User: The target is acyl-CoA-binding protein: MTTFEEAAQKVKEFTKKPSNDELLSLYGLYKQGTDGDCNISEPWAVQVEAKAKYNAWNALKGTSKEDAKAKYVALYEQLATKYA

The starting minibinder is: SLKLQKRIVKKILRRLIRKLTNLIKDPNATASQAKTVINQILDLVDNADDVDDDADDEAGEDGETLQALLGRGKIITKMAYKKFGFLFDIHSD

Backbone model:
């Protein structure tokens, strides 16, 4: 079973680039698992990439760090079959 | 004046939007080239004076308000990210 820290390291080693939606899901779960609920201000709408990252993290508000880490590992295992 | 500043910002922003549009159409364009133009658009918006609300923004001789042009900038940036993919580090802010 892959730990959260191992999964995060292995995501950096993917040989193929995941989709934008997959990247955002990984980002949101990572931030929720490490930092908890989103605590930054919403970026201006013209900042498309920054706003997408904010929305992905903020949507997980209320998810425990433990659950977010478990979901990150599950997502990594799914993506590894396609991108490792 | 503020009116002149808005006209200059619109002119530059329109040029950058055209440049990004051309990169999206160019089969040889790279994600790095697109990101450079996106950053120029964002720097222009961030470094421009905080514009007043839309009540004072009027269409110039080119027929476009600053708010309308910012909307086009958002749309073209979304198209660019769809073609080239996001370039952020998923483990940092």
């Amino acid at each position: 079973m892959t730990t959260f820290e191992e999964a995060a390291q292995k995501v950096k080693e993917f040989t193929k680039k995941p989709s934008n939606d997959e990247l955002l899901s990984l980002y949101g779960l990572y931030k929720q698992g490490t930092d908890g609920d989103c605590n930054i201000s919403e970026p201006w709408a013209v900042q498309v990439e920054a706003k997408a990252k904010y929305n992905a993290w903020n949507a997980l508000k209320g998810t425990s760090k433990e659950d977010a880490k478990a979901k990150y590992v599950a997502l990594y295992e799914q993506l590894a079959t396609k991108y490792a | 004046s503020l009116k002149l500043q808005k006209r200059i910002v619109k002119k530059i922003l329109r040029r950058l939007i055209r440049k990004l549009t051309n990169l999206i159409k160019d089969p040889n364009a790279t994600a790095s080239q697109a990101k450079t133009v996106i950053n120029q658009i964002l720097d222009l918006v961030d470094n421009a004076d905080d514009v007043d609300d839309d009540a004072d923004d009027e269409a110039g001789e080119d027929g476009e308000t600053l708010q309308a042009l910012l909307g086009r900038g958002k749309i073209i940036t979304k198209m660019a990210y769809k073609k080239f993919g996001f370039l952020f580090d998923i483990h940092s802010d």

Advisor: All structures and effects here are computational predictions, assessed at the binding interface rather than measured.

User: What does L to Q at binder position 87 do?

Advisor: It is expected to hurt. L87, in the binder's C-terminal loop, makes a backbone hydrogen bond to target E49, and the mutant cannot be placed reliably on the target. A backbone contact alone does not explain why the side chain matters.

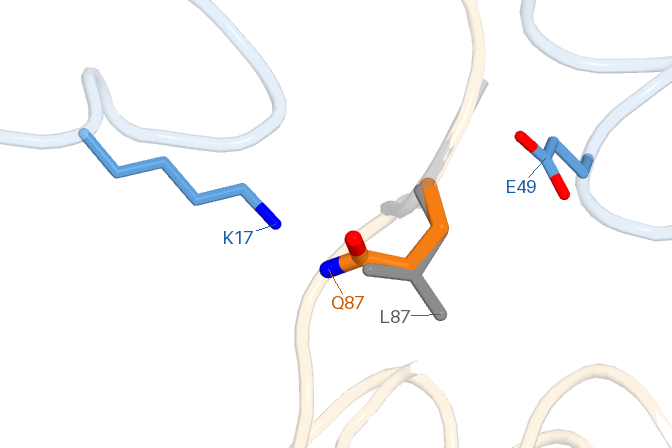
L to Q at position 87, with the old side chain gray, the new one orange, and target K17 and E49 blue. Dashes in these pictures mark polar contacts in a single prediction; the description keeps to bonds found in a majority of the models.

User: And F to L at position 88?

Advisor: This mutant is predicted to bind worse. The loop's F88 rests against target L23, L24, Y27, E49 and K53. With leucine the binding geometry is uncertain, perhaps because it fills that site less completely.

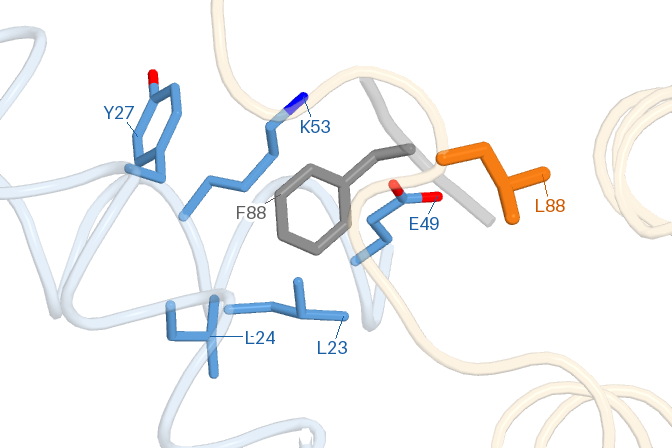
F to L at position 88, with target L23, L24, Y27, E49 and K53.

User: What about F to A at position 84?

Advisor: It is a predicted loss. F84, in the binder's third helix, only grazes target K17, yet the mutant has no dependable placement. The ring may support the binder's own shape, but its contacts leave the cause open.

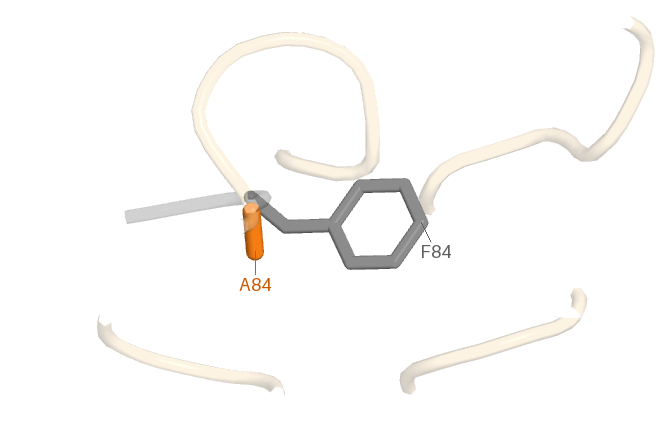
F to A at position 84, overlaid on the earlier design's pose.

User: What if D to I at position 52 accompanies L to Q at position 87?

Advisor: The modelled interaction gets stronger, and both replacements carry forward in the best design so far. D52, in the binder's second helix, has no lasting contact, whereas I52 lies against target W44, as binder L70 now does. Q87 only brushes target K17 and E49. A nonpolar neighbour plausibly suits the tryptophan, and Q87 alone is unfavorable, but I52 is not assessed separately.

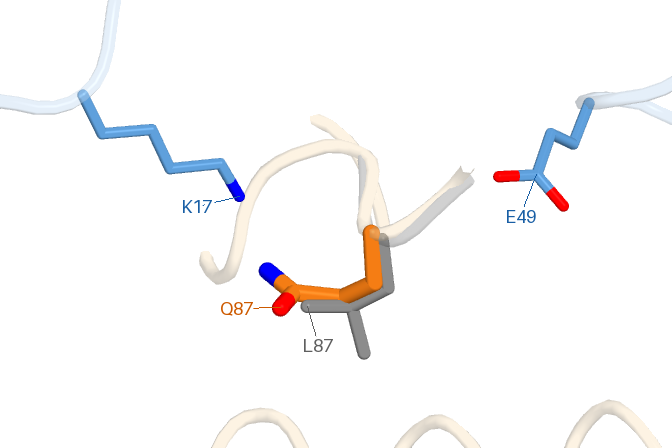
L to Q at position 87, with target K17 and E49.

User: From there, what does F to H at position 88 do?

Advisor: It brings a large predicted loss. The model no longer settles on a binding arrangement. Histidine is smaller and more polar than phenylalanine, probably a poor match for target L23, L24 and Y27.

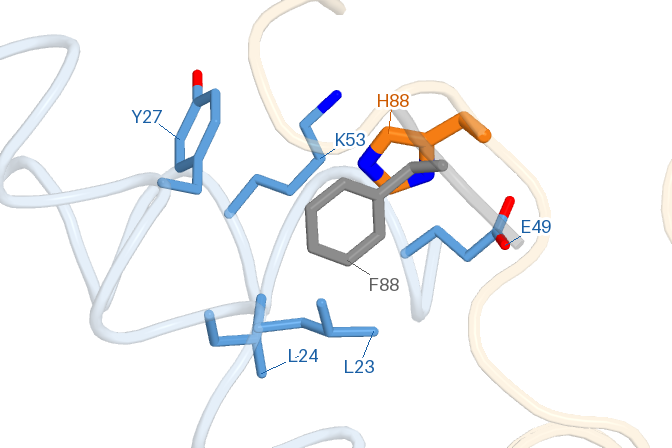
F to H at position 88, with target L23, L24, Y27, E49 and K53.

User: And D to E at position 93?

Advisor: Predicted binding is essentially unchanged, so D93 stays. Either acid at the binder's tip forms a salt bridge with target K31 and a backbone hydrogen bond to target K53. Glutamate avoids the like charge of target D35 and adds a backbone bond to target Y27, without net benefit.

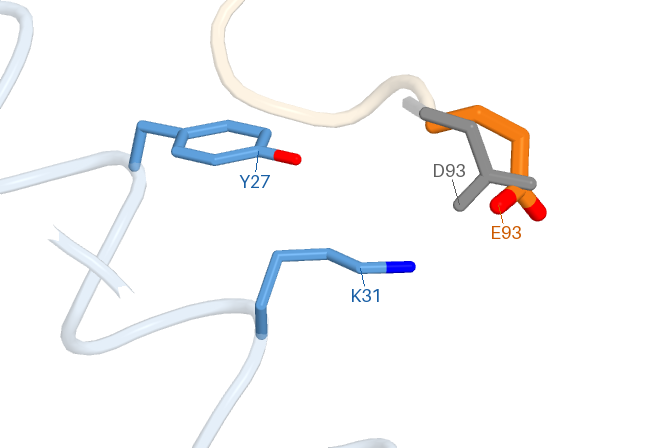
D to E at position 93, with target Y27 and K31.

User: How about F to H at position 86 with F to W at position 88?

Advisor: The modelled interaction gets much weaker. Binder F86 sits against target N20, L24, E49 and A52, beside the site holding binder F88. Changing both rings leaves the complex poorly defined, and this pair cannot show which is responsible.

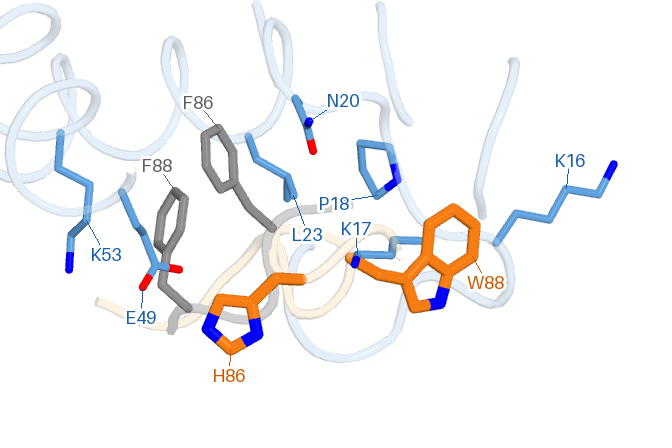
F to H at position 86 and F to W at position 88, overlaid on the earlier pose, with target residues including N20, L23, E49 and K53.

User: What about E to D at position 61 with I to M at position 90?

Advisor: Together they are expected to hurt. Neither acid at loop position 61 engages the target steadily. Binder I90 touches target V11, L23, L26 and Y27, while methionine misses Y27. Binder S92 gains a backbone bond to target K53, but binder L42, L70 and H91 lose packing. A branched side chain may fit better at 90, though that replacement is not isolated.

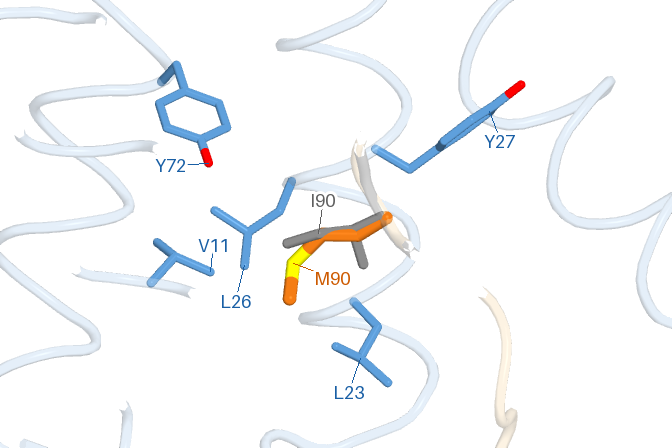
I to M at position 90, with target V11, L23, L26, Y27 and Y72.

User: And F to W at position 86?

Advisor: The mutant is predicted to bind far worse. No clear arrangement replaces the phenylalanine's packing around target L24 and A52, possibly because tryptophan has the wrong shape for that space.

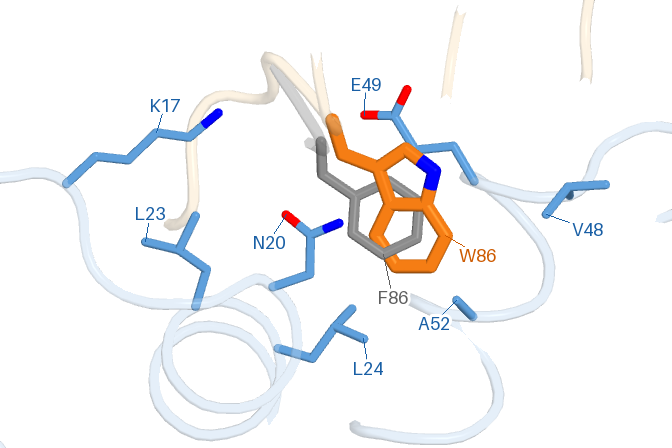
F to W at position 86, with target residues including N20, L24, E49 and A52.

User: What about F to S at position 86?

Advisor: That is also a large predicted loss, with no trustworthy placement. Small, polar serine presumably cannot cover the surface that phenylalanine does.

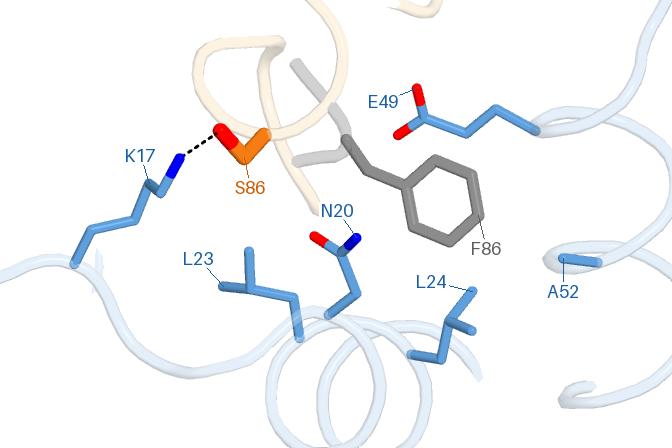
F to S at position 86, with target residues including N20, L24, E49 and A52.

User: What does D to G at position 89 do?

Advisor: It is expected to hurt badly. D89 has no persistent target partner, so contacts do not explain why the mutant's docking becomes uncertain. Glycine might loosen the binder's loop between F88 and I90.

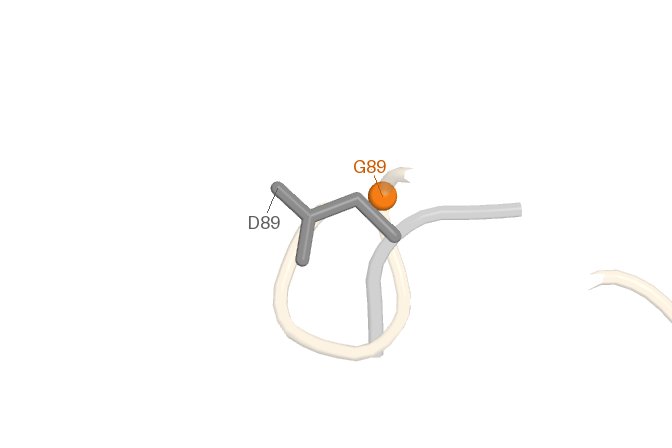
D to G at position 89 of the binder.

User: And F to W at position 88 alone?

Advisor: The modelled interaction gets far weaker, even with F86 intact. Like leucine and histidine, tryptophan gives no reliable complex, suggesting that the site around target L23, L24 and Y27 prefers phenylalanine's size, shape and nonpolar character together.

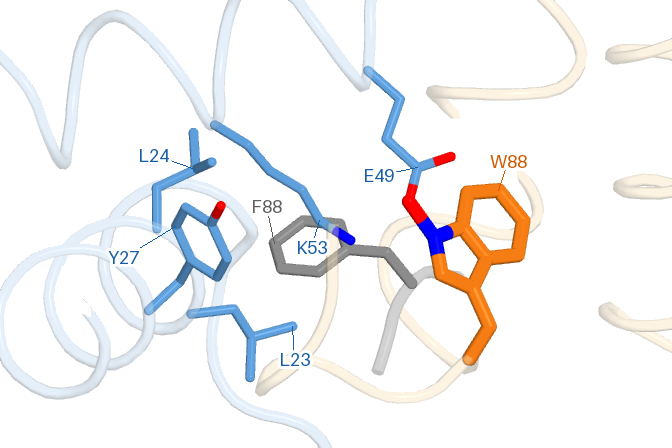
F to W at position 88, with target L23, L24, Y27, E49 and K53.

User: How about F to L at position 88 with D to Q at position 89?

Advisor: This pair is predicted to bind much worse. It removes the binder's well-packed ring and the neighbouring charge, leaving its placement unresolved. Leucine is already unfavorable in the starting design, but glutamine's share is unknown.

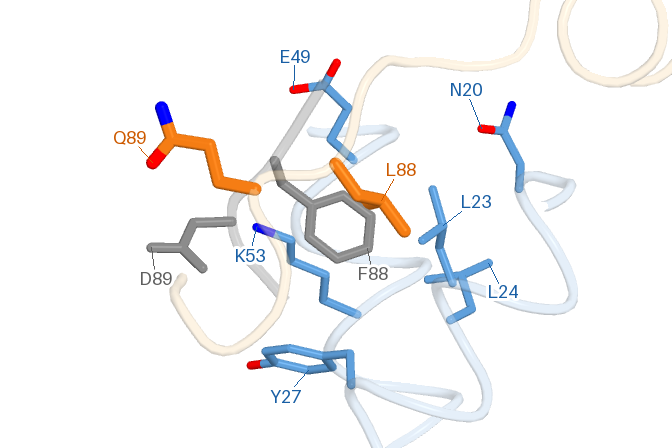
F to L at position 88 and D to Q at position 89, with target N20, L23, L24, Y27, E49 and K53.

User: What does D to A at position 53 do?

Advisor: It gives a large predicted gain and joins the best design so far. D53, in the second helix, has no stable contact, while alanine nestles against target W44. Binder D49 now hydrogen-bonds to that tryptophan, and binder V45 and D46 engage target Q47, although binder L42, L70 and K74 give up some packing. A small, uncharged side chain probably lets the helix sit closer to this target loop.

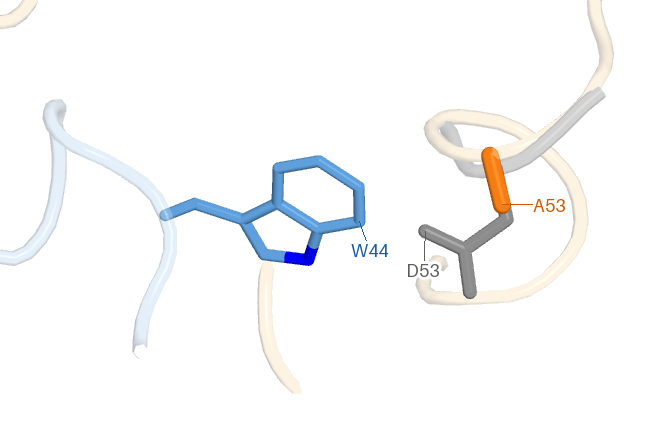
D to A at position 53, with target W44 and the old binder overlaid on the new pose.

User: And I to E at position 41 with L to I at position 70?

Advisor: They are expected to hurt greatly. In the second helix, I41 skims target V46, while E41 finds no regular partner. In the third, position 70 trades target V46 for W44. The binder shifts, and despite new contacts elsewhere, its A53 leaves target W44 and its V45 leaves target V46 and Q47. Those losses may explain the result, but neither replacement can be singled out.

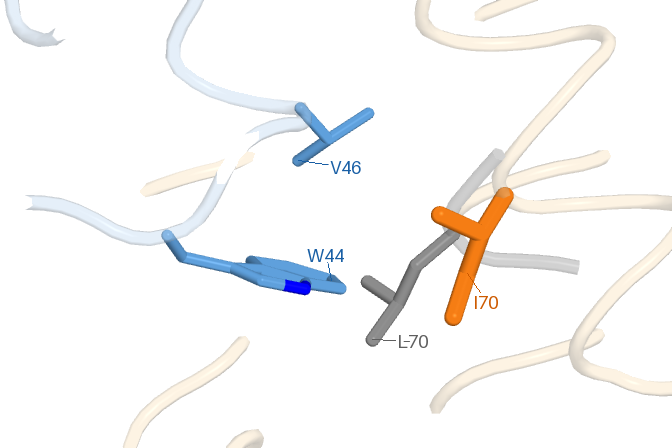
L to I at position 70, with target W44 and V46.

User: What about F to I at position 86?

Advisor: This mutant is predicted to bind better and becomes the best design so far. In the design carrying A53, F86 has already lost its side-chain packing and keeps only a backbone hydrogen bond to target N20, which isoleucine preserves. The ring may therefore be dispensable here, unlike in the design where tryptophan and serine fare badly. Binder D93 loses its salt bridge to target K31, and the contacts do not explain the gain.

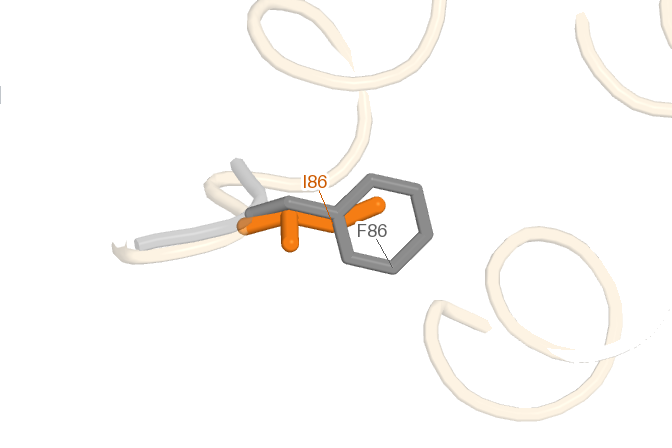
F to I at position 86 of the binder.

User: And L to N at position 70?

Advisor: The modelled interaction gets weaker, so L70 stays. Leucine leans on target V46, whereas asparagine touches target W44 and A45 and hydrogen-bonds to the backbone of A45 and V46. Binder I41 and L66 gain packing, but binder V45 loses target V46, and the hydrogen bonds from binder D46 and D49 disappear. The new polar contacts seem not to repay that disturbance of the second helix.

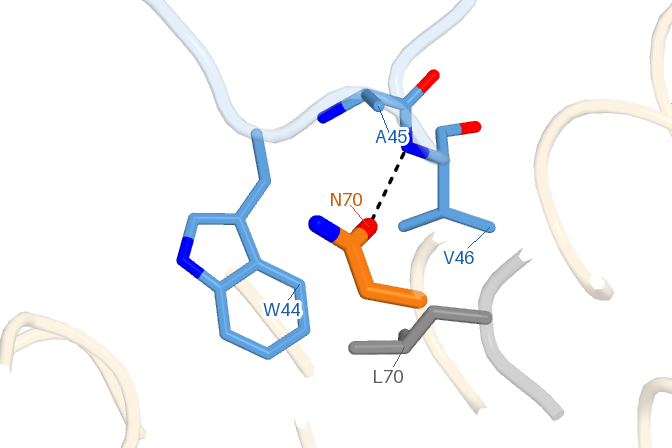
L to N at position 70, with target W44, A45 and V46.

User: Which design is best overall?

Advisor: It combines D to I at position 52, D to A at position 53, F to I at position 86 and L to Q at position 87: SLKLQKRIVKKILRRLIRKLTNLIKDPNATASQAKTVINQILDLVDNADDVIADADDEAGEDGETLQALLGRGKIITKMAYKKFGIQFDIHSD

It is predicted to bind far better than the start, with a confidently modelled interface.

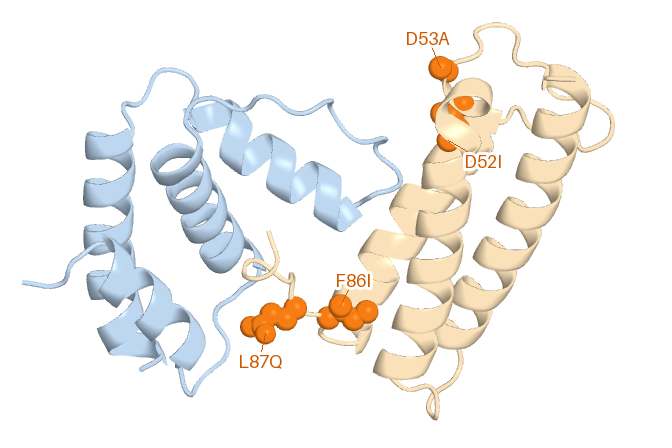
The whole final complex, with the target pale blue, the binder pale orange, and side chains that differ from the start as orange spheres.

User: What does this target want from a binder?

Advisor: The predictions favor nonpolar cover for the target loop from W44 to Q47. Binder I52 and the small A53 meet the tryptophan, V45 and L70 add packing, and D46 and D49 supply hydrogen bonds. Nearby, binder T77, K78 and Y81 cover target V48 and E49.

In the binder's C-terminal loop, they favor phenylalanine at 88, which ends up against target N20, L24, E49 and A52, the site binder F86 initially occupies. Binder I90 covers target L23, L26 and Y27, and either acid appears acceptable at 93. Position 86 depends on context, with isoleucine favored in a design where the ring no longer packs.

They argue against smaller, larger or polar substitutes at 88, tryptophan or serine at a packed position 86, glycine at 89, alanine at 84, and changes that pull the second helix away from target W44 and Q47.